Researcher: The target is UPF0102 protein A2907_02815 from the Parcubacteria group, or possibly one domain of it.

Target sequence: MDNITTGKYGENLATEFLMKKGYRILERNFKKPWGELDIIAEHGSDIIFIEVKTQNKDNRFFIKPEENITPFKKKQLIKSAGGYLAFKRRLDNKWRIDVIAVELSVGGISDIRHIENAVTE

Starting nanobody, numbered sequentially: QVQLQESGGGLVQAGGSLRLSCAASGSISSILLMGWYRQAPGKEREFVAAILDGAFTIYADSVKGRFTISRDNAKNTVYLQMNSLKPEDTAVYYCAVLLINNPGASYWGQGTQVTVSS

Predicted complex (target, then binder):
């Protein structure tokens, strides 16, 4: 599975995982000139921005997906989240940025981890 | 708590200009976003413009090309230059600030009236 197909498959898995945890999915693949967000969800009155990191565990150069978030990417995620809240008039909602790490292997899903509040300044 | 002080509103004829200011003070840690919203009588509050990370700007379609948002980070102050004003720009304009350290840290000013006569 190539990187693009792996990422899309991982995002679908993360979406299903979130829905089973009682999250309501507001948007997927939100893109504007000022930012991008993989999954935007609501849980209670909170707005949750989810970055999905997927990797094949069988890849020779495997690095845990959550460890592959650079300081630059963190700043981009925070900027994108702020922009979304302003653009959608949701500034009064509590919000956070989570990471869902999806690890795949030869038989399918190896692991799914949900790291709440994983991206802060 | 964060306090927001707006100024610069007033009465202006259509085609005119106004510059709004909003200074943030108090327990400010890190400001993610400063922006402007407006509310006309009988309508819901709507987004006007925001500036993120001191540099990136977002505008509502209705004000693009006419309004310019800018920020003085040293003073924690945001400005809205409003040119080519139209009667439909008449509203109470609110300053808003969002802090990086969530949850729930958005702050709003008391608002300043902008009235554009035809």
């Amino acid at each position: 599975m190539d990187n693009i197909t792996t990422g899309k498959y991982g995002e679908n898995l993360a979406t299903e995982f979130l829905m089973k945890k009682g999250y309501r999915i507001l948007e997927r693949n939100f893109k504007k000139p000022w930012g991008e967000l993989d999954i935007i969800a609501e849980h209670g009155s909170d707005i949750i921005f989810i970055e999905v990191k997927t990797q094949n565990k069988d890849n020779r150069f495997f690095i845990k997906p959550e460890e592959n978030i650079t300081p630059f990417k963190k700043k981009q995620l925070i900027k994108s989240a702020g922009g979304y809240l302003a653009f959608k008039r949701r500034l009064d909602n509590k919000w956070r940025i989570d990471v869902i790490a999806v690890e795949l292997s030869v038989g399918g899903i190896s692991d799914i981890r949900h790291i709440e509040n994983a991206v802060t300044e | 708590q964060v306090q927001l002080q707006e100024s610069g509103g007033g009465l202006v004829q259509a085609g005119g200009s106004l510059r709004l200011s909003c200074a943030a003070s108090g327990s400010i840690s890190s400001i993610l976003l400063m922006g402007w919203y407006r509310q006309a009588p009988g309508k819901e509050r709507e987004f006007v413009a925001a500036i993120l990370d001191g540099a990136f700007t977002i505008y509502a379609d209705s004000v693009k090309g006419r309004f310019t948002i800018s920020r003085d980070n040293a003073k924690n102050t945001v400005y809205l230059q409003m040119n080519s004003l139209k009667p439909e720009d008449t509203a109470v304009y609110y300053c808003a600030v969002l802090l990086i350290n969530n949850p729930g840290a958005s702050y709003w000013g008391q608002g300043t009236q902008v009235t554009v006569s035809s």

Where is the site?

Modeller: It covers the target's helix from Lys75 to Phe87, the following loop and strand through Trp95, Trp34, and the tail ending at Glu121. All structures and binding effects here are computed, and none is measured. Replaced residues are always the binder's, and the residues they touch are the target's. The baseline is the best design so far.

Researcher: In CDR2, Leu52 rests on Lys79, Gly82 and Gly83, and Phe56 on Trp34. CDR3's Asn102 has no steady partner. Does L52F/F56R/N102S hold on as well as the start?

Modeller: No, it is predicted to hold less well. Arg56 adds a hydrogen bond to Trp34's backbone, but Phe52 loses Gly82, and Ser102 stays free. The ring may fit the helix poorly, though no replacement is isolated.

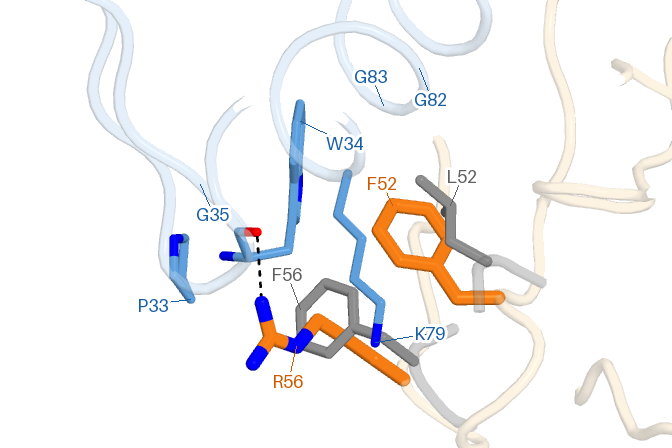
L52F and F56R near target Trp34, Lys79, Gly82 and Gly83, with old side chains gray, new ones orange and target residues blue. The close-ups each come from a single predicted structure, whose polar contacts are dashed; the text goes by what most predictions agree on, which may be fewer bonds.

Researcher: Ile58 in CDR2 lies against Trp34 and Gly83. Is I58R likely to gain or lose affinity?

Modeller: Likely to lose it. Arg58 bonds to Phe87's backbone but sits near positive Arg89, which may repel it. Binder framework residues Tyr37 and Arg45 also lose their backbone hydrogen bonds.

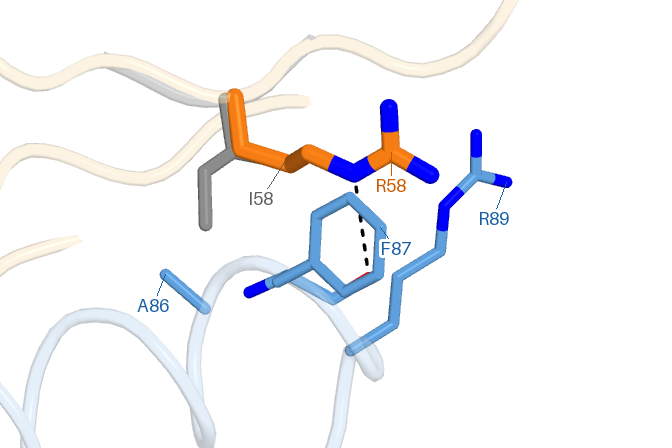
I58R with target Ala86, Phe87 and Arg89.

Researcher: CDR1's Leu33 only grazes Gly82, Ala86 and Leu91. Which binds more strongly, L33D or the baseline?

Modeller: The baseline, by a wide predicted margin. The mutant finds no reliable placement. Burying a carboxylate beside this nonpolar patch is probably costly.

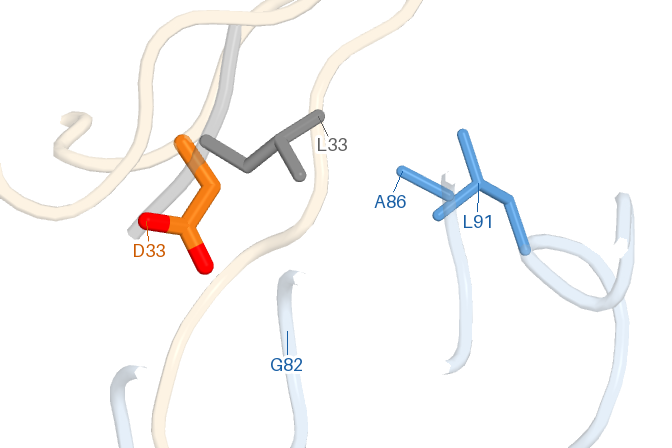
L33D, overlaid on the earlier pose, with target Gly82, Ala86 and Leu91.

Researcher: Phe56 touches Trp34. In CDR3, Gly104 brushes Asn93 through Trp95, while Ser106 hydrogen-bonds to Leu91's backbone and Asp92. Would F56T/G104T/S106A make the complex more or less stable?

Modeller: More stable, as modelled, so this becomes the baseline. Thr56 keeps Trp34 and hydrogen-bonds to Lys79. Thr104 makes a backbone hydrogen bond to Trp95, and Ala106 pairs backbones with Leu91. CDR3 may sit better, but the credit cannot be divided.

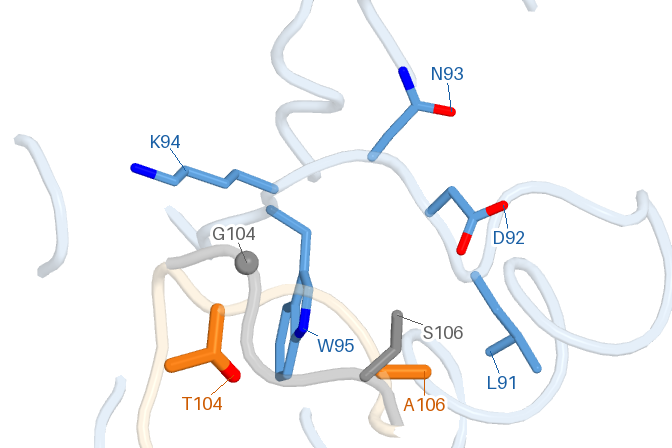
G104T and S106A along target Leu91 through Trp95.

Researcher: Thr56 now meets Trp34 and Lys79. Would T56D be a step backward?

Modeller: More like standing still, the predictions say, so threonine stays. Asp56 forms a salt bridge with Lys79, which perhaps only repays the cost of stripping water from the charges.

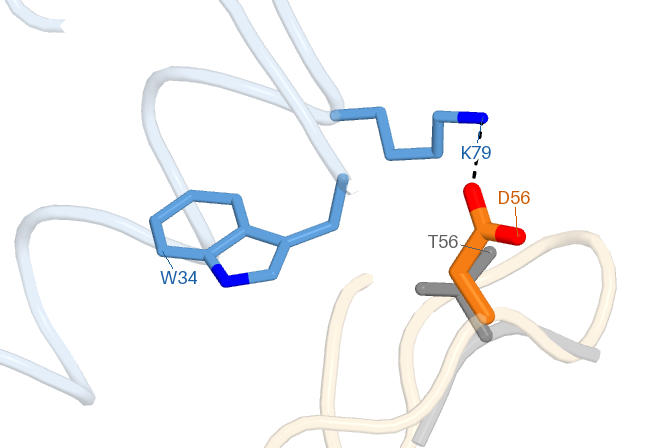
T56D with target Trp34 and Lys79.

Researcher: Leu33 skims the helix, Thr56 bonds to Lys79, and CDR3's Pro103 skims Lys94 and Trp95. Should I expect L33S/T56Y/P103I to boost binding?

Modeller: No, expect a steep decline, with no dependable pose. A polar residue at 33 is again a suspect, though the other replacements could contribute.

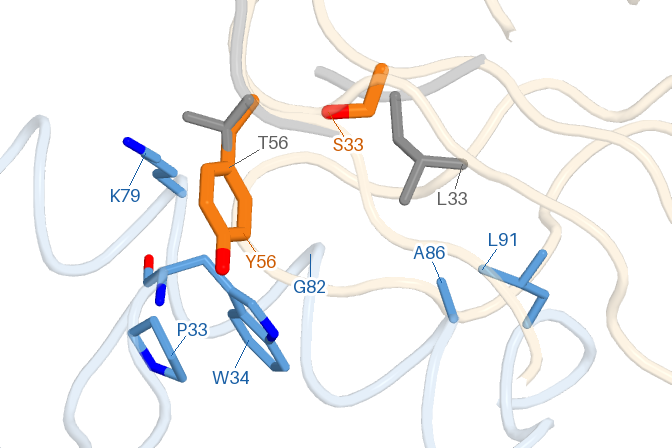
T56Y and L33S, overlaid on the earlier pose, near target Trp34, Lys79, Gly82 and Ala86.

Researcher: CDR3's Leu98 leans on Trp95. Does L98Y hold on as well?

Modeller: No, its predicted grip is weaker. Tyr98 meets Leu85 and Leu91 instead of Trp95. An aromatic ring may be too bulky here.

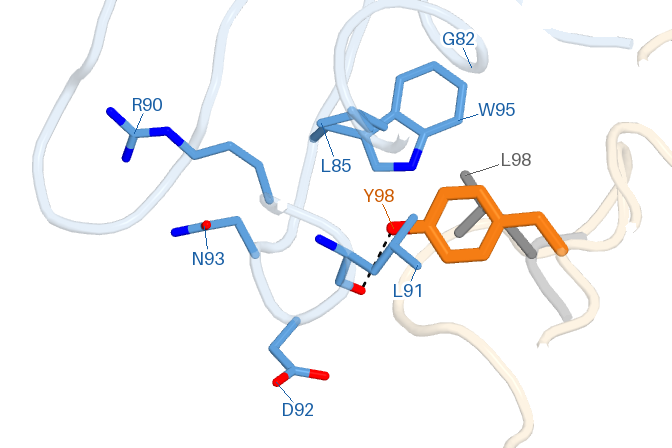
L98Y among target Leu85, Leu91 and Trp95.

Researcher: In this baseline, Asn102 contacts Trp95 and Arg96. Would N102P gain or lose affinity?

Modeller: A gain is likely, and it is carried forward. Pro102 has no steady contact itself, but binder Pro103 now pairs backbones with Trp95, and Thr104 reaches Lys94. Proline restricts the backbone, so it may preshape the loop.

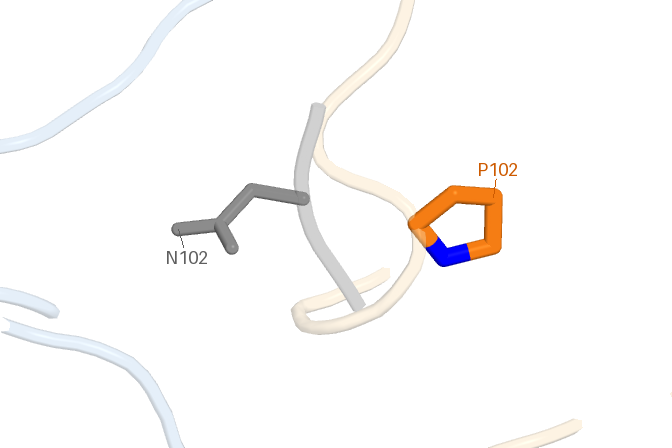
N102P, with the old binder overlaid on the new pose.

Researcher: Leu33 grazes Gly82 and Ala86, Ile58 touches Trp34, and CDR3's Ile100 meets Ile78 and Glu121. How does L33F/I58T/I100F rank against the baseline?

Modeller: The baseline appears far stronger. Both phenylalanines add contacts, but Thr58 hardly reaches Trp34, and binder Pro103 loses its backbone bond to Trp95. The rings may crowd the interface.

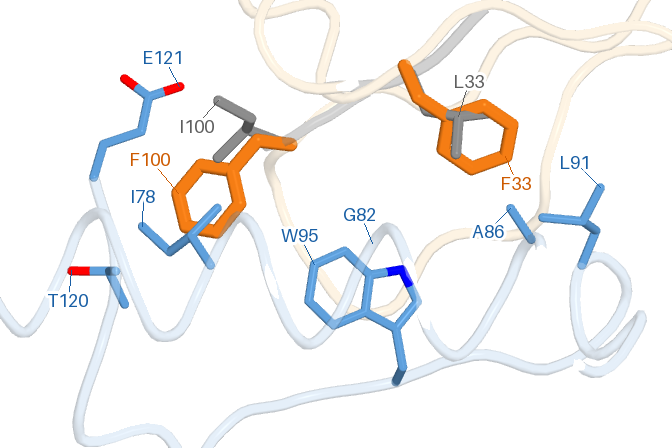
I100F and L33F near target Ile78, Ala86, Trp95 and Glu121.

Researcher: CDR1's Leu32 nestles against Ile78, Gly82 and Trp95, Leu33 skims the helix, and CDR3's Ala105 touches Asp92. Is the complex more or less stable with L32F/L33I/A105L?

Modeller: Much less stable, by prediction. Ile33 reaches Gly82 and Leu105 adds Asn93, but Phe32 gives up Gly82 and Trp95, and Pro103's backbone bond disappears. Reshaping CDR1 plausibly spoils the fit between helix and strand.

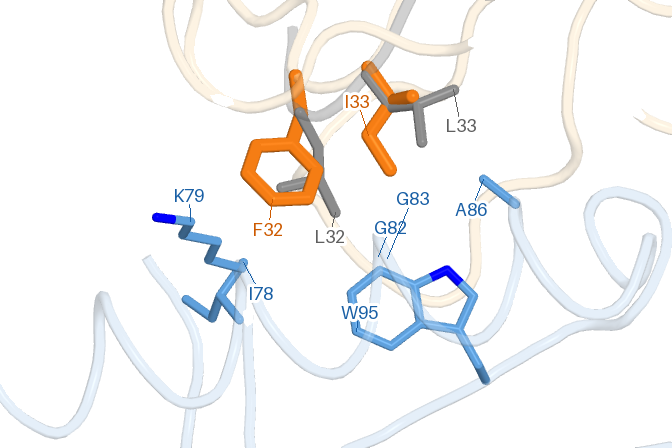
L32F and L33I near target Ile78, Lys79, Gly82 and Trp95.

Researcher: CDR3's Leu99 brushes Trp95, while Pro103 and Ala106 pair backbones with Trp95 and Leu91. Is L99G/P103F/A106Y a step backward?

Modeller: Yes, a large one in predicted binding. The pose shifts, both pairings vanish, and Gly99 has no steady partner. Large rings may keep the backbones apart.

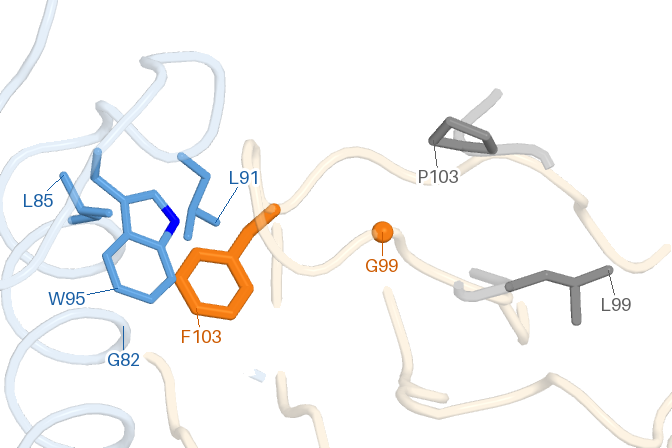
P103F and L99G near target Leu91 and Trp95.

Researcher: Ala105 touches Asp92. Should A105T boost binding?

Modeller: No, expect about the same, so the baseline stands. Thr105 adds Asn93 and Lys94, while the hydrogen bond to Trp95 passes from binder Pro103 to Thr104. The gains and losses may cancel.

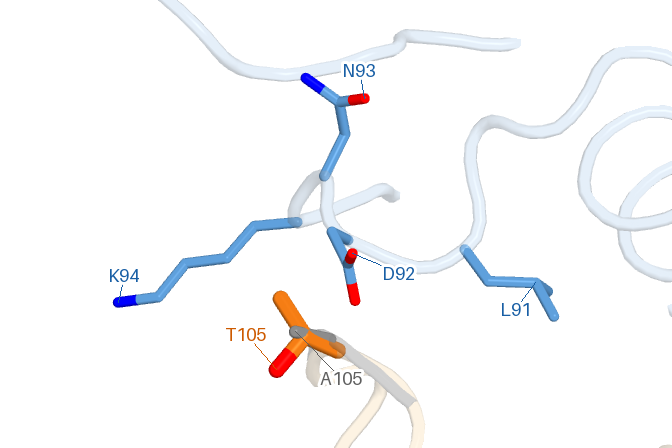
A105T beside target Asp92, Asn93 and Lys94.

Researcher: Leu52 covers Lys79, Gly82 and Gly83, Leu99 grazes Trp95, and Ala106 pairs with Leu91. Does L52V/L99I/A106T hold on as well?

Modeller: No, less well in the prediction. Val52 keeps only Lys79, Ile99 has no steady contact, and Thr106 still bonds to Leu91's backbone, though no longer by backbone pairing. The contacts do not single out a cause.

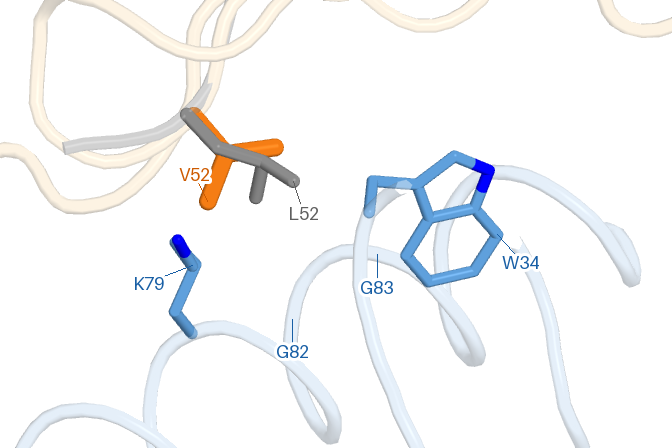
L52V near target Lys79, Gly82 and Gly83.

Researcher: Leu33 skims the helix, CDR2's Asp53 skims Lys79, and Pro103 pairs with Trp95. Would L33H/D53N/P103W gain or lose affinity?

Modeller: A heavy loss is likely. The nanobody sits differently, with Trp103 pairing to Leu91 and both His33 and Asn53 just reaching Glu121. The original arrangement may not accommodate this combination.

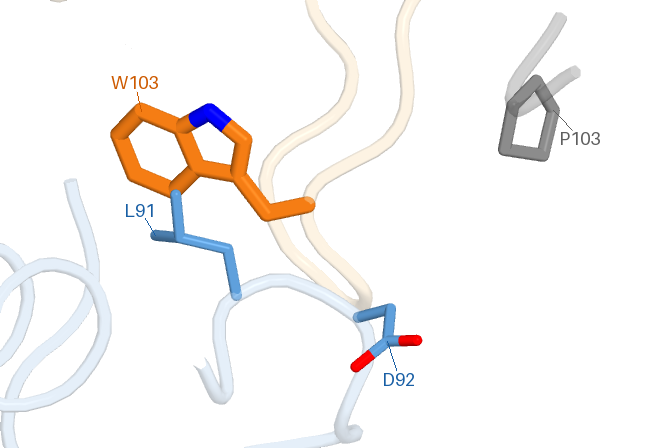
P103W with target Leu91 and Asp92.

Researcher: Leu52 lies on the helix, Pro103 on Trp95, and Ala105 on Asp92. Which is stronger, L52V/P103G/A105T or the baseline?

Modeller: The mutant appears stronger and becomes the baseline. Val52 keeps Lys79, Gly103 retains the backbone pairing, Thr105 spans Asp92 through Lys94, and binder Pro102 settles onto Trp95. A105T was neutral alone and L52V appeared in a weaker mutant, so glycine may help the loop settle, but its effect is not isolated.

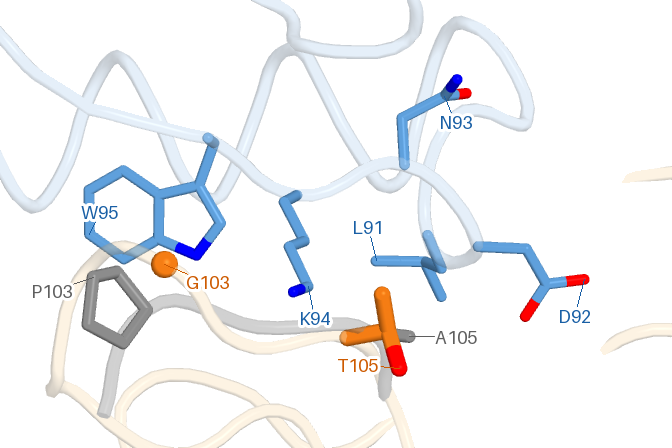
A105T and P103G along target Leu91 through Trp95.

Researcher: Leu33 now contacts Ala86, Leu98 contacts Leu91, and Thr104 brushes Asn93 through Trp95. Would L33N/L98W/T104E make the complex more or less stable?

Modeller: Far less stable, as computed. Trp98 touches the helix, Leu91 and Trp95, but binder Leu32 loses Ile78 and Trp95. Asn33 and Glu104 make only glancing contact. Bulk at 98 and polarity at 33 are both suspects.

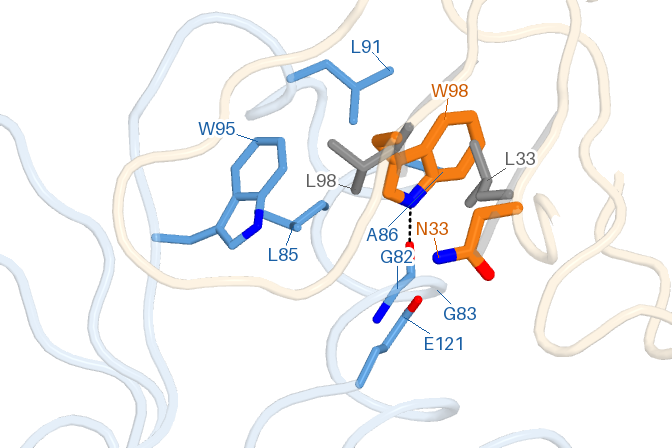
L98W and L33N near target Gly82, Ala86, Leu91 and Trp95.

Researcher: CDR2's Ala50 grazes Ala86, Ile100 meets Ile78 and Glu121, and Gly103 pairs with Trp95. Is A50F/I100L/G103D a step backward?

Modeller: Yes, predicted binding worsens. Phe50 gains Ala86 and Leu91, but Leu100 loses Ile78 and Asp103 loses the pairing. Those losses probably outweigh the new packing.

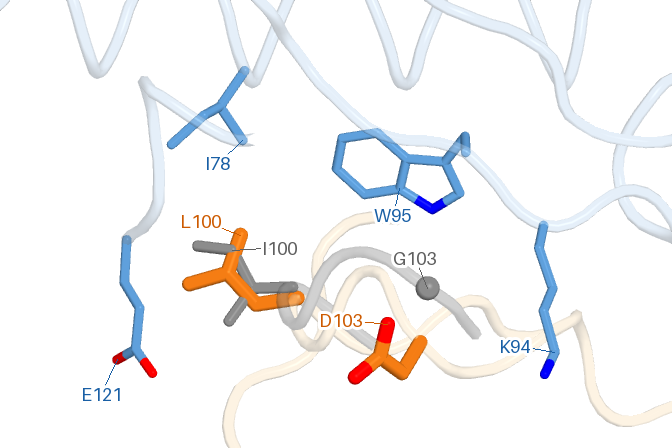
I100L and G103D near target Ile78, Lys94, Trp95 and Glu121.

Researcher: Which design comes out best?

Modeller: The one carrying L52V/F56T/N102P/P103G/G104T/A105T/S106A. It is predicted to bind far better than the start, with a confidently modelled interface.

Final sequence: QVQLQESGGGLVQAGGSLRLSCAASGSISSILLMGWYRQAPGKEREFVAAIVDGATTIYADSVKGRFTISRDNAKNTVYLQMNSLKPEDTAVYYCAVLLINPGTTAYWGQGTQVTVSS

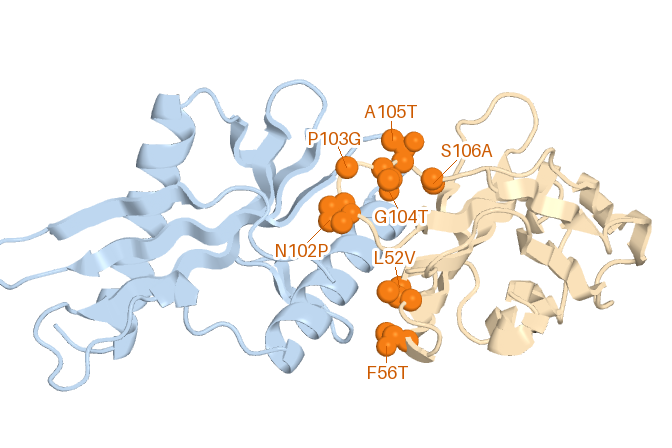
The final complex, with the target pale blue, the binder pale orange and changed side chains as orange spheres.

Researcher: What does this target want from a binder?

Modeller: The predictions favor aliphatic side chains against the target's helix and Trp34: binder Leu32, Leu33, Val52, Ile58 and Ile100, with Leu98 on target Leu91. Position 56 accepts threonine or aspartate. The binder's framework matters too, with Tyr37, Glu44, Arg45, Phe47 and Trp108 gripping the target from Ala86 to Asp92.

In CDR3, they favor proline at 102 and small residues at 103 and 106, whose backbones pair with target Trp95 and Leu91. They disfavor arginine at 58, aromatic rings at 98, 103 or 106, and above all replacing Leu33. Every mutant lacking it fares far worse, although only aspartate is tested alone, and much of the other evidence also comes from combined replacements.